# Supplementary Note: Point Mutations in a Nanobody Against a LysR Family Transcriptional Regulator

The target was a LysR family transcriptional regulator from Chloroflexota, possibly a single domain of it. Structures and binding outcomes alike were computed; none was measured. Residues are numbered sequentially along each chain.

Target sequence: MNLSQLEVLDAIVRTGSLTEASYDVGLTQSAVSYSLSRLETELGVKLLERGRQGVSLTRIGEEVLQHARIVLKQMEIIRQRTAQERGLAVGKLRFGCVPSPPRTTAGLAARP

Starting nanobody sequence: EVQLLESGGGLVQPGGSLRLSCAASGRTVSLIIMGWFRQAPGKGREFVATINWGGTRIYYGDSVKGRFTISRDNSKNTAYLQMNSLRAEDTAVYYCAATKIFDGDYTDAEVYKYWGQGTQVTVSS

This is the structural model for those sequences.
Amino acid sequence: MNLSQLEVLDAIVRTGSLTEASYDVGLTQSAVSYSLSRLETELGVKLLERGRQGVSLTRIGEEVLQHARIVLKQMEIIRQRTAQERGLAVGKLRFGCVPSPPRTTAGLAARP
Amino acid sequence: EVQLLESGGGLVQPGGSLRLSCAASGRTVSLIIMGWFRQAPGKGREFVATINWGGTRIYYGDSVKGRFTISRDNSKNTAYLQMNSLRAEDTAVYYCAATKIFDGDYTDAEVYKYWGQGTQVTVSS
């Protein structure tokens, strides 16, 4: 199991489209499908099911997605915290201006 | 397993605004698409708007495009419909709908498994 597989699973649910998910993660649709198949094999469960109205997550697939989103969030926190430390270590090279018009600037914890 | 509850309907004058809310509860982690439909008296159910979980695929019915805005707050499992420049023909029961289906035609009501009870919007002088 790897982070790329979890990113693929999240992108599919976030976009609602295998095509849009492939663009988001920078893979072909076949590579997206293969990544999910590998994840299913490694976990020993089906994450997707085909019903009369189309394809959706299985019940265990929804549980896996919940945990996958937690993992991906922790990765983002690591990136943010290390970037903050580099900003402090650089000293006077702190970012002094916000690129967008400012009504929403420095008080936000996350990117726009 | 998923319940949808609409709120924010009411009586408004032509040209006025309303904001509808749809709170989702239950097993909501894979509610890929949330949307709004409406049904005027004596008419069939009409597609209004749809939004994916990421907020990157948004579609509007032709009769509301430019006047209505759909959004969602995933931390609250809630979708919103901001309705501006309201007209008499916007009078209807507005239904929140949601689905877990990938790659569907989200303008088609049959793709949506979960439905709210509806909230009445009346535009009258």

## S30E + I101T + F102L

The starting nanobody served as the first working design. In its CDR1, Ser30 hydrogen-bonded to target Glu62. In CDR3, Ile101 lay against target Gln53 and Gly54, while Phe102 covered Ile12, Leu48, Val55 and Ser56 and paired with Val55 through the backbone. In this model, the triple mutation appeared to leave the binder far worse at binding the target, so the working design was kept. Glu30 lost the Glu62 contact, perhaps because like charges repel. Thr101 and Leu102 kept most of their surroundings, and their shares in the loss cannot be separated.

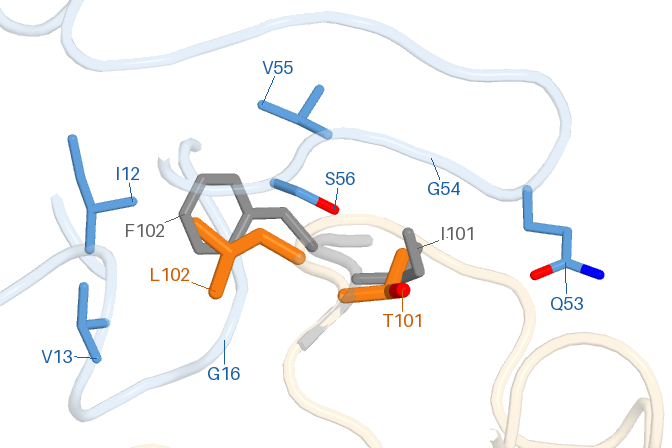
Close-up of F102L and I101T, with the old side chains gray, the new ones orange and target residues, including Ile12, Gln53 and Val55, blue. Each close-up shows one of several predicted models, with close polar atoms joined by dashes; the text follows the consensus of the predictions, so the two can differ.

## S30G + D103M

Ser30 again started from its bond to target Glu62. Asp103, in CDR3, hydrogen-bonded to target Ser17 and to the backbone of Leu18, and paired with Gly16 through the backbone. The way I see it, this pair was a large predicted loss for binding, and it was not carried forward. Gly30 made only slight contacts. Met103 kept the Gly16 pairing and touched Leu18 and Val55, but its nonpolar side chain could not replace the polar bonds, a likely contributor to the loss.

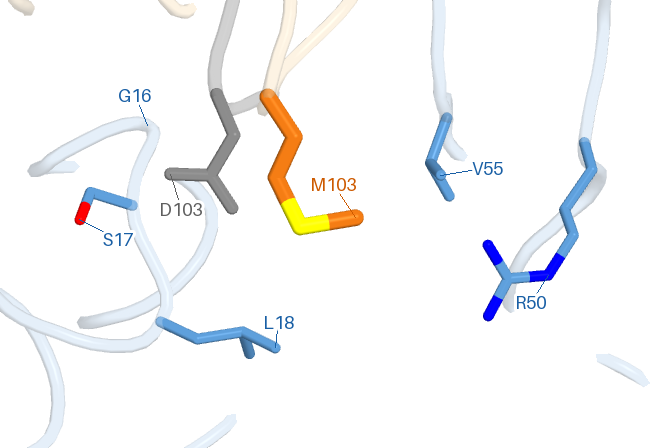
Close-up of D103M beside target residues Gly16, Ser17, Leu18, Arg50 and Val55.

## S30D + R57K

Here the Ser30 contact with target Glu62 was changed together with Arg57 in CDR2, which only grazed target residues Thr15 to Ser17 and Glu20. The double mutation appeared, by prediction, to impair binding to the target, and the working design stood. Lys57 formed a salt bridge with target Glu20, yet this did not rescue the mutant. Asp30 sat close to Glu62, and repulsion between the two negative charges probably counted against it.

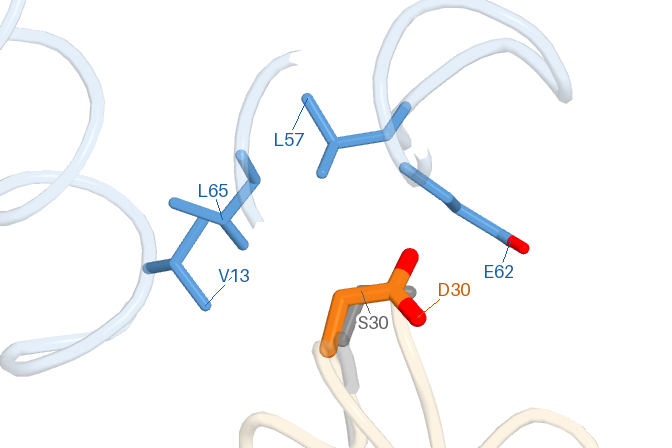
Close-up of S30D beside target residues Val13, Leu57, Glu62 and Leu65.

## I32T + I101V + E110Y

Ile32, in CDR1, rested against target Val13 and Gly16. Ile101 touched target Gln53 and Gly54, and Glu110, late in CDR3, had slight contact with Gln53. Given these three mutations, the model would expect binding that was improved, and all three entered the working design. Thr32 kept its neighbors and hydrogen-bonded to their backbone; Val101 kept both of its contacts. Tyr110 lay against Arg52 and Gln53 and bonded to the backbone of Arg52. Its large aromatic ring may have helped, although the mutations were not tested apart.

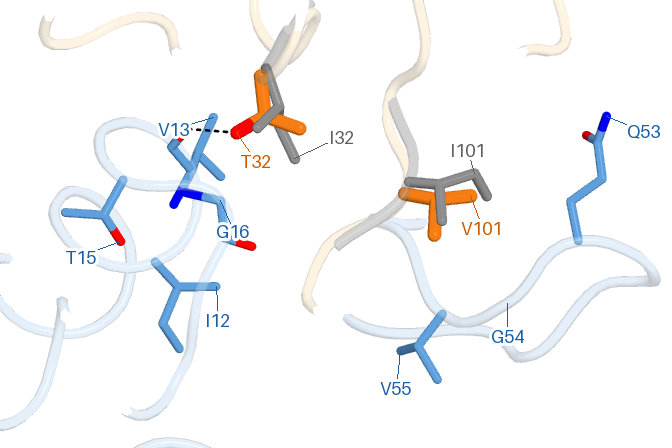
Close-up of I101V and I32T beside target residues including Val13, Gly16, Gln53 and Gly54.

## V101S + Y112N + K113S

All three residues were in CDR3. Val101 touched target Gln53 and Gly54, Tyr112 hydrogen-bonded to Gln53 through its backbone, and Lys113 grazed the same glutamine. In this model, the triple mutation appeared to leave the binder far worse at binding the target, and it was dropped. Ser101 and Ser113 both gained hydrogen bonds to Gln53, but Ser101 no longer reached Gly54 and Asn112 lost its backbone bond. Exchanging nonpolar valine for small, polar serine may have been costly.

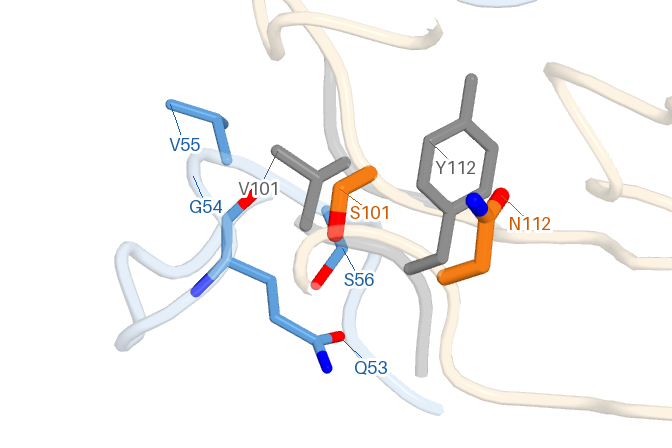
Close-up of V101S and Y112N beside target residues Gln53, Gly54, Val55 and Ser56.

## L31V + F102I

Leu31, in CDR1, had no steady target contact. Phe102 now touched target Ile12, Gly16, Leu18, Leu48, Val55 and Ser56, and kept its backbone pairing with Val55. The way I see it, this pair was a predicted gain for binding, and both mutations were carried forward. Val31 only grazed Val13. Ile102 kept Ile12 and the Val55 pairing but gave up the other side-chain contacts, so the contact list does not explain the improvement.

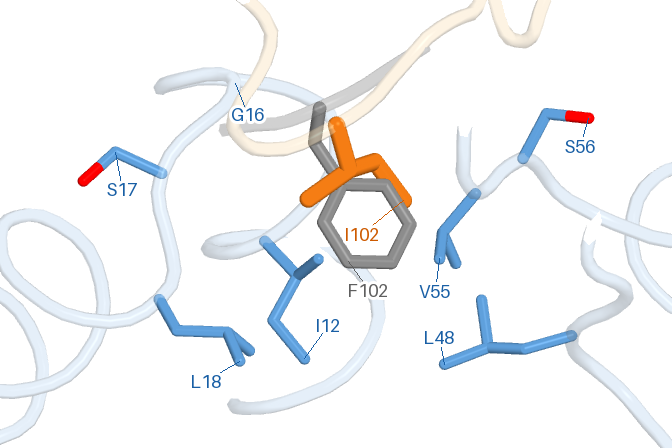
Close-up of F102I beside target residues including Ile12, Leu48, Val55 and Ser56.

## W53Q

Trp53, in CDR2, lay against target Arg14 and paired with it through the backbone. Its replacement by glutamine appeared, by prediction, to improve binding to the target, and Gln53 joined the working design. Both Arg14 contacts survived, and the new side chain added a hydrogen bond to target Arg69. As the only mutation made, it could be credited with the gain; a polar side chain probably suited this arginine-rich patch better than a bulky aromatic one.

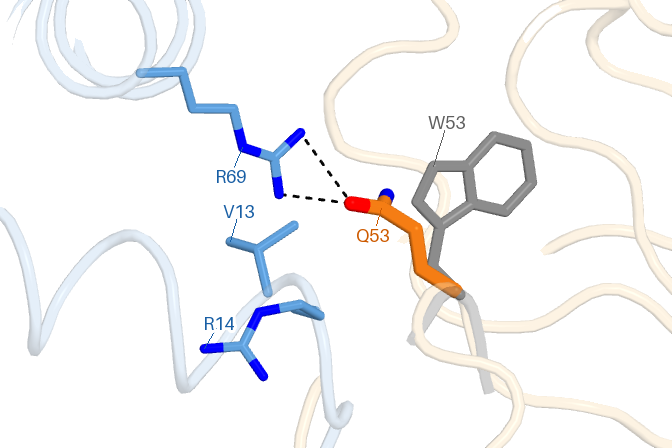
Close-up of W53Q beside target residues Val13, Arg14 and Arg69.

## I102T + Y110T

Ile102 touched target Ile12 and paired with Val55 through the backbone. Tyr110 lay against Arg52 and Gln53, with hydrogen bonds to both. Given this pair, the model would expect binding that was greatly diminished, so neither threonine was kept. Thr102 held its old contacts and even added a bond to the backbone of Val55. Thr110 retained only slight contact with Gln53; it is much smaller than tyrosine, and that lost coverage probably mattered.

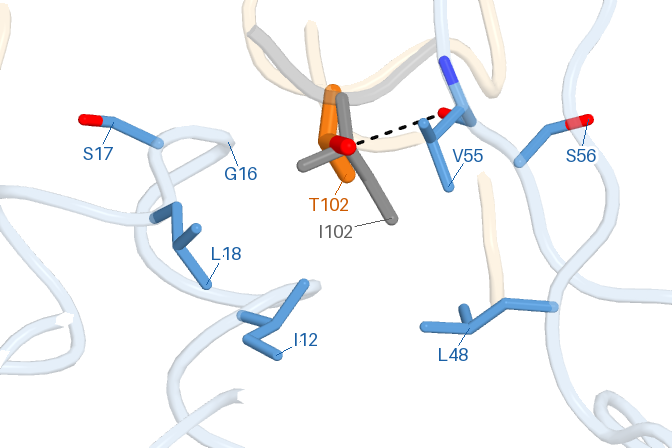
Close-up of I102T beside target residues including Ile12, Gly16, Val55 and Ser56.

## D103Q

In the working design, Asp103 paired with target Gly16 through the backbone, touched Ser17 and Leu18, and hydrogen-bonded to the backbone of Leu18. In this model, D103Q appeared to leave the binder worse at binding the target, and the aspartate stayed. Gln103 kept only its contact with Leu18. Because nothing else was mutated, the loss belongs to this position. Glutamine is polar but longer and uncharged, and evidently did not preserve the bonding.

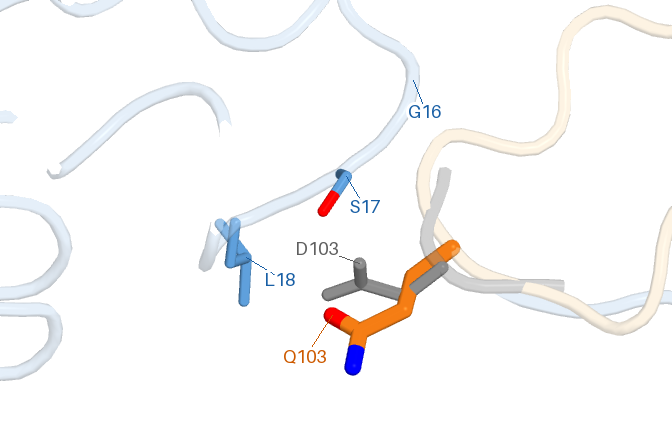
Close-up of D103Q beside target residues Gly16, Ser17 and Leu18.

## I33P + Q53W

Ile33, in CDR1, had no steady target contact, while Gln53 touched Arg14, paired with its backbone and hydrogen-bonded to Arg69. The way I see it, this pair was a large predicted loss for binding, and the working design was unchanged. Pro33 still touched nothing steadily. Trp53 rested against both arginines but lacked the hydrogen bond to Arg69, which may have contributed. Proline can also disturb a backbone, so the blame cannot be divided.

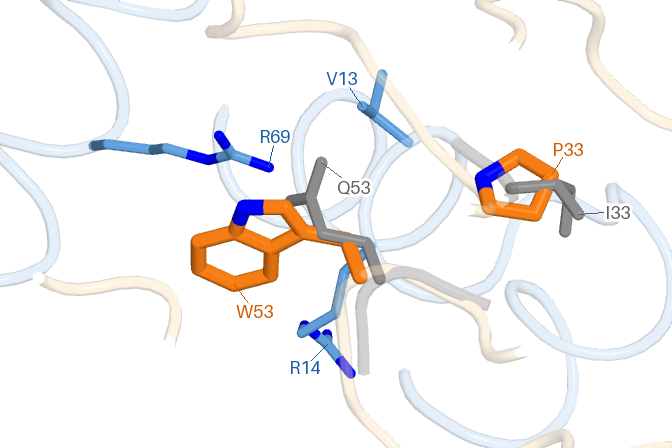
Close-up of Q53W and I33P beside target residues Val13, Arg14 and Arg69.

## T32S + Q53T + Y106F

Thr32 lay against target Val13 and Gly16, Gln53 held Arg14 and Arg69, and Tyr106 in CDR3 hydrogen-bonded to the backbone of Gly16. The triple mutation appeared, by prediction, to impair binding to the target, and it was set aside. Ser32 barely reached Val13, Thr53 kept only side-chain contact with Arg14, and Phe106 had no steady contact. Phenylalanine lacks tyrosine's hydroxyl, which plausibly explains that lost bond, but not how much each mutation cost.

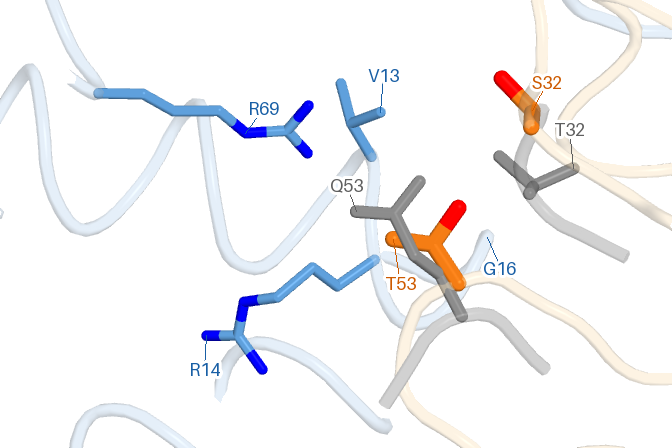
Close-up of Q53T and T32S beside target residues Val13, Arg14, Gly16 and Arg69.

## Y110I + Y112F

Tyr110 covered target Arg52 and Gln53 and bonded to both, and Tyr112 hydrogen-bonded to Gln53 through its backbone. Given this pair, the model would expect binding that was greatly diminished, so both tyrosines were retained. Ile110 only skimmed Gln53, and Phe112 had no steady contact. Isoleucine offers neither an aromatic ring nor a hydroxyl, a probable handicap at position 110, though the contribution of Y112F remains unresolved.

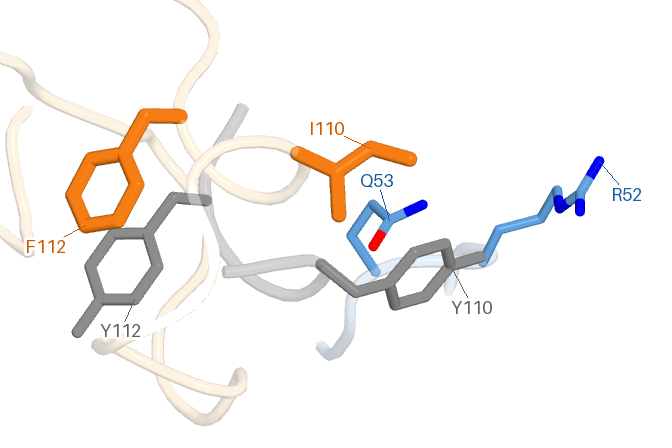
Close-up of Y110I and Y112F beside target residues Arg52 and Gln53.

## V111I

Val111, between those two CDR3 tyrosines, made slight contact with target Gln53. In this model, V111I appeared to leave the binder worse at binding the target, and valine was kept. Ile111 rested more fully against Gln53, but contacts shifted elsewhere: Val29 lost its backbone bond to Arg69, and Thr32 no longer touched Val13. The extra bulk may have disturbed the fit, although the contacts do not prove it.

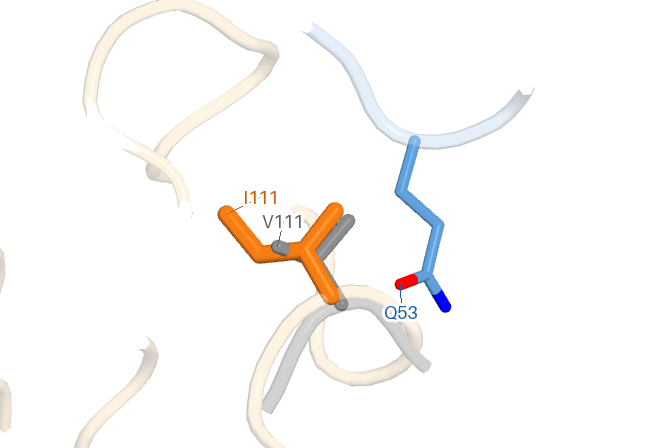
Close-up of V111I beside target residue Gln53, with the old binder laid onto the new pose.

## G54D + R57N

Both residues were in CDR2. Gly54 paired with target Arg14 through the backbone, and Arg57 lay against target Glu20. The way I see it, this pair was a predicted non-event for binding, and the working design was left as it was. Asp54 kept the pairing and added a salt bridge to Arg14, as opposite charges allow, while Asn57 still touched Glu20. The contacts do not show why the new salt bridge brought no gain.

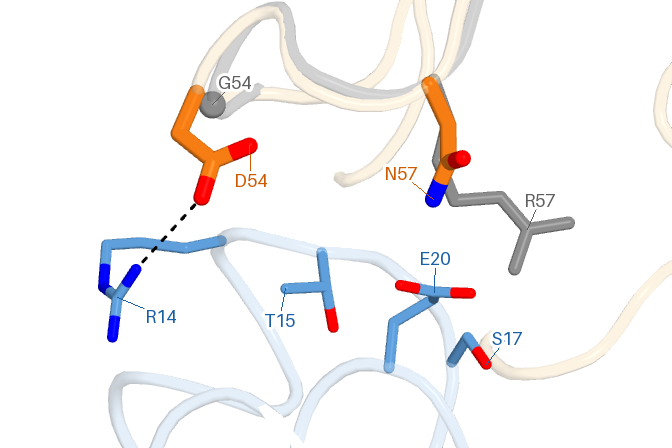
Close-up of G54D and R57N beside target residues Arg14, Thr15, Ser17 and Glu20.

## I102V + Y106R

Ile102 touched target Ile12 and paired with Val55, and Tyr106 bonded to the backbone of Gly16. The double mutation appeared, by prediction, to impair binding to the target, and it was not adopted. Val102 kept both contacts and added Ser17. Arg106 bonded to the backbone of Thr15 instead of Gly16. Losing the tyrosine may have hurt more than the modest trimming at 102, but the two were not separated.

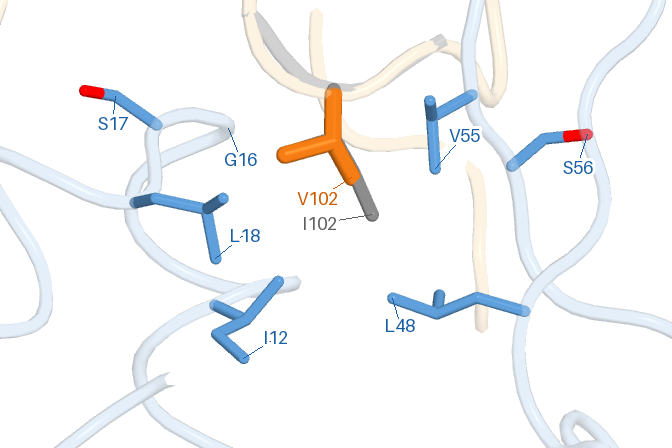
Close-up of I102V beside target residues including Ile12, Ser17, Leu48 and Val55.

## V29A

Val29, in CDR1, lay against target Glu62, Leu65 and Gln66 and hydrogen-bonded to Arg69 through its backbone. Given V29A, the model would expect binding that was essentially unaltered, so valine remained. Ala29 lost all three side-chain contacts but kept the backbone bond. The smaller side chain was evidently tolerated, which suggests that valine's contacts contributed little here.

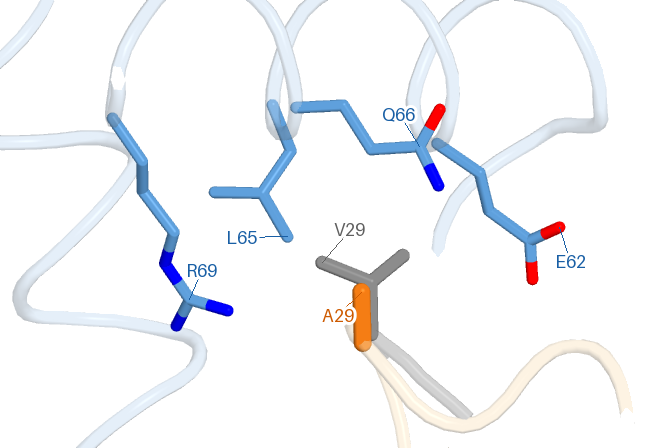
Close-up of V29A beside target residues Glu62, Leu65, Gln66 and Arg69.

## V101I

Val101 touched target Gln53 and Gly54. In this model, V101I appeared to leave the binder no better or worse at binding the target, and valine was retained. Ile101 touched the same two residues. The side chains are both nonpolar and differ little in size, which probably explains the match.

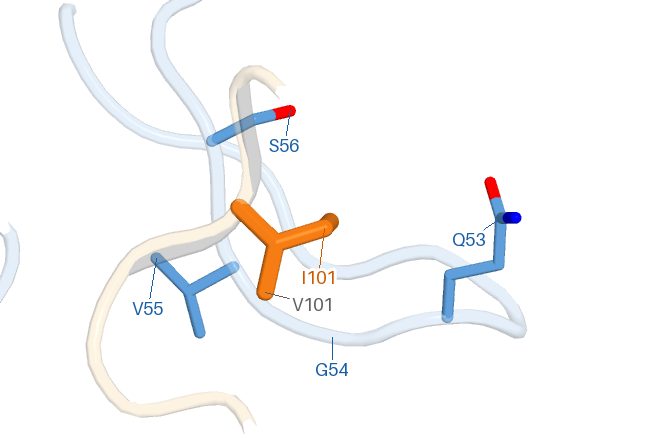
Close-up of V101I beside target residues Gln53, Gly54, Val55 and Ser56.

## I33H + I58T

Neither Ile33 in CDR1 nor Ile58 in CDR2 had steady target contact. The way I see it, this pair was a predicted gain for binding, and both mutations entered the working design. His33 grazed target Thr15 and Gly16, and Thr58 still touched nothing. Both replacements are more polar than isoleucine, but the contacts do not explain the gain or assign it to either one.

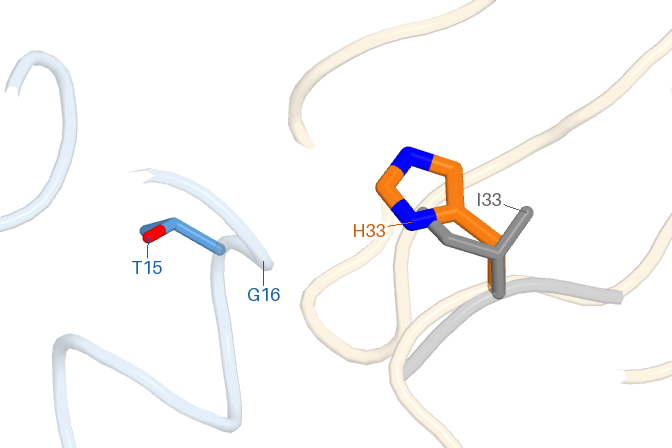
Close-up of I33H beside target residues Thr15 and Gly16.

## I102Y + Y106S

Ile102 and Tyr106 again started from their contacts with target Ile12 and Val55, and with Gly16. The double mutation appeared, by prediction, to impair binding to the target, and it was rejected. Tyr102 gained contacts with Gly16 and Val55, while Ser106 had none that were steady. Serine is far smaller than tyrosine, so the lost Gly16 bond probably contributed.

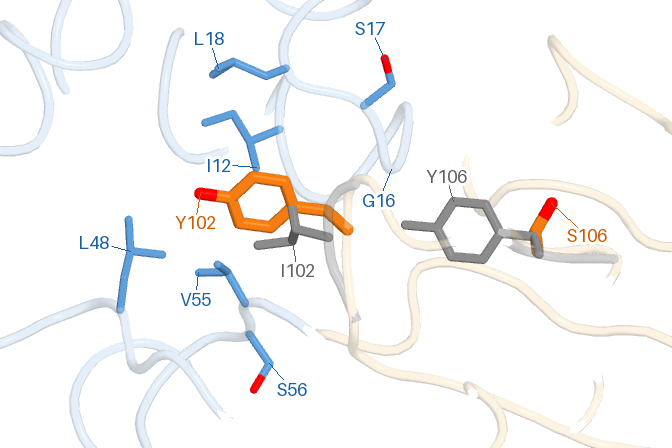
Close-up of I102Y and Y106S beside target residues including Ile12, Gly16, Val55 and Ser56.

## The Final Design

The best design was the one carrying L31V + I32T + I33H + W53Q + I58T + I101V + F102I + E110Y. It was predicted to bind far better than the starting nanobody.

Final nanobody sequence: EVQLLESGGGLVQPGGSLRLSCAASGRTVSVTHMGWFRQAPGKGREFVATINQGGTRTYYGDSVKGRFTISRDNSKNTAYLQMNSLRAEDTAVYYCAATKVIDGDYTDAYVYKYWGQGTQVTVSS

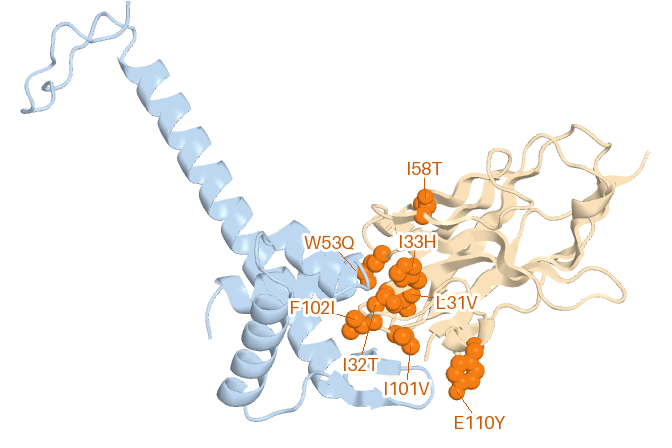
The whole final complex, with the target pale blue, the binder pale orange and the side chains that differ from the start shown as orange spheres.

## What This Target Wants From a Binder

The predictions favored a polar side chain at binder position 53, facing target Arg14 and Arg69. Glutamine beat tryptophan when tested alone, and threonine did worse in company. Asp103 was the clearest residue to keep: glutamine alone weakened predicted binding, and methionine failed alongside S30G.

Position 101 favored a medium-sized nonpolar side chain against target Gln53 and Gly54. Valine and isoleucine were interchangeable, whereas threonine and serine appeared only in losing combinations. Position 102 favored isoleucine near target Ile12, though every test there included another mutation.

Tyrosine was favored at 110, over target Arg52 and Gln53, and at 106, beside Gly16; every replacement of either was predicted to hurt, always in combination. Tyr112 and Thr32 are best kept on similar, equally tentative grounds. Ser30 suited the surface near Glu62, where acidic replacements and glycine all accompanied losses. Val111 should not be enlarged to isoleucine.

Some positions were forgiving. Val29 could become alanine, and G54D + R57N together changed nothing. The gains that came with changes at 31, 33 and 58 had no clear basis in contacts, a reminder that counting contacts alone does not predict the outcome.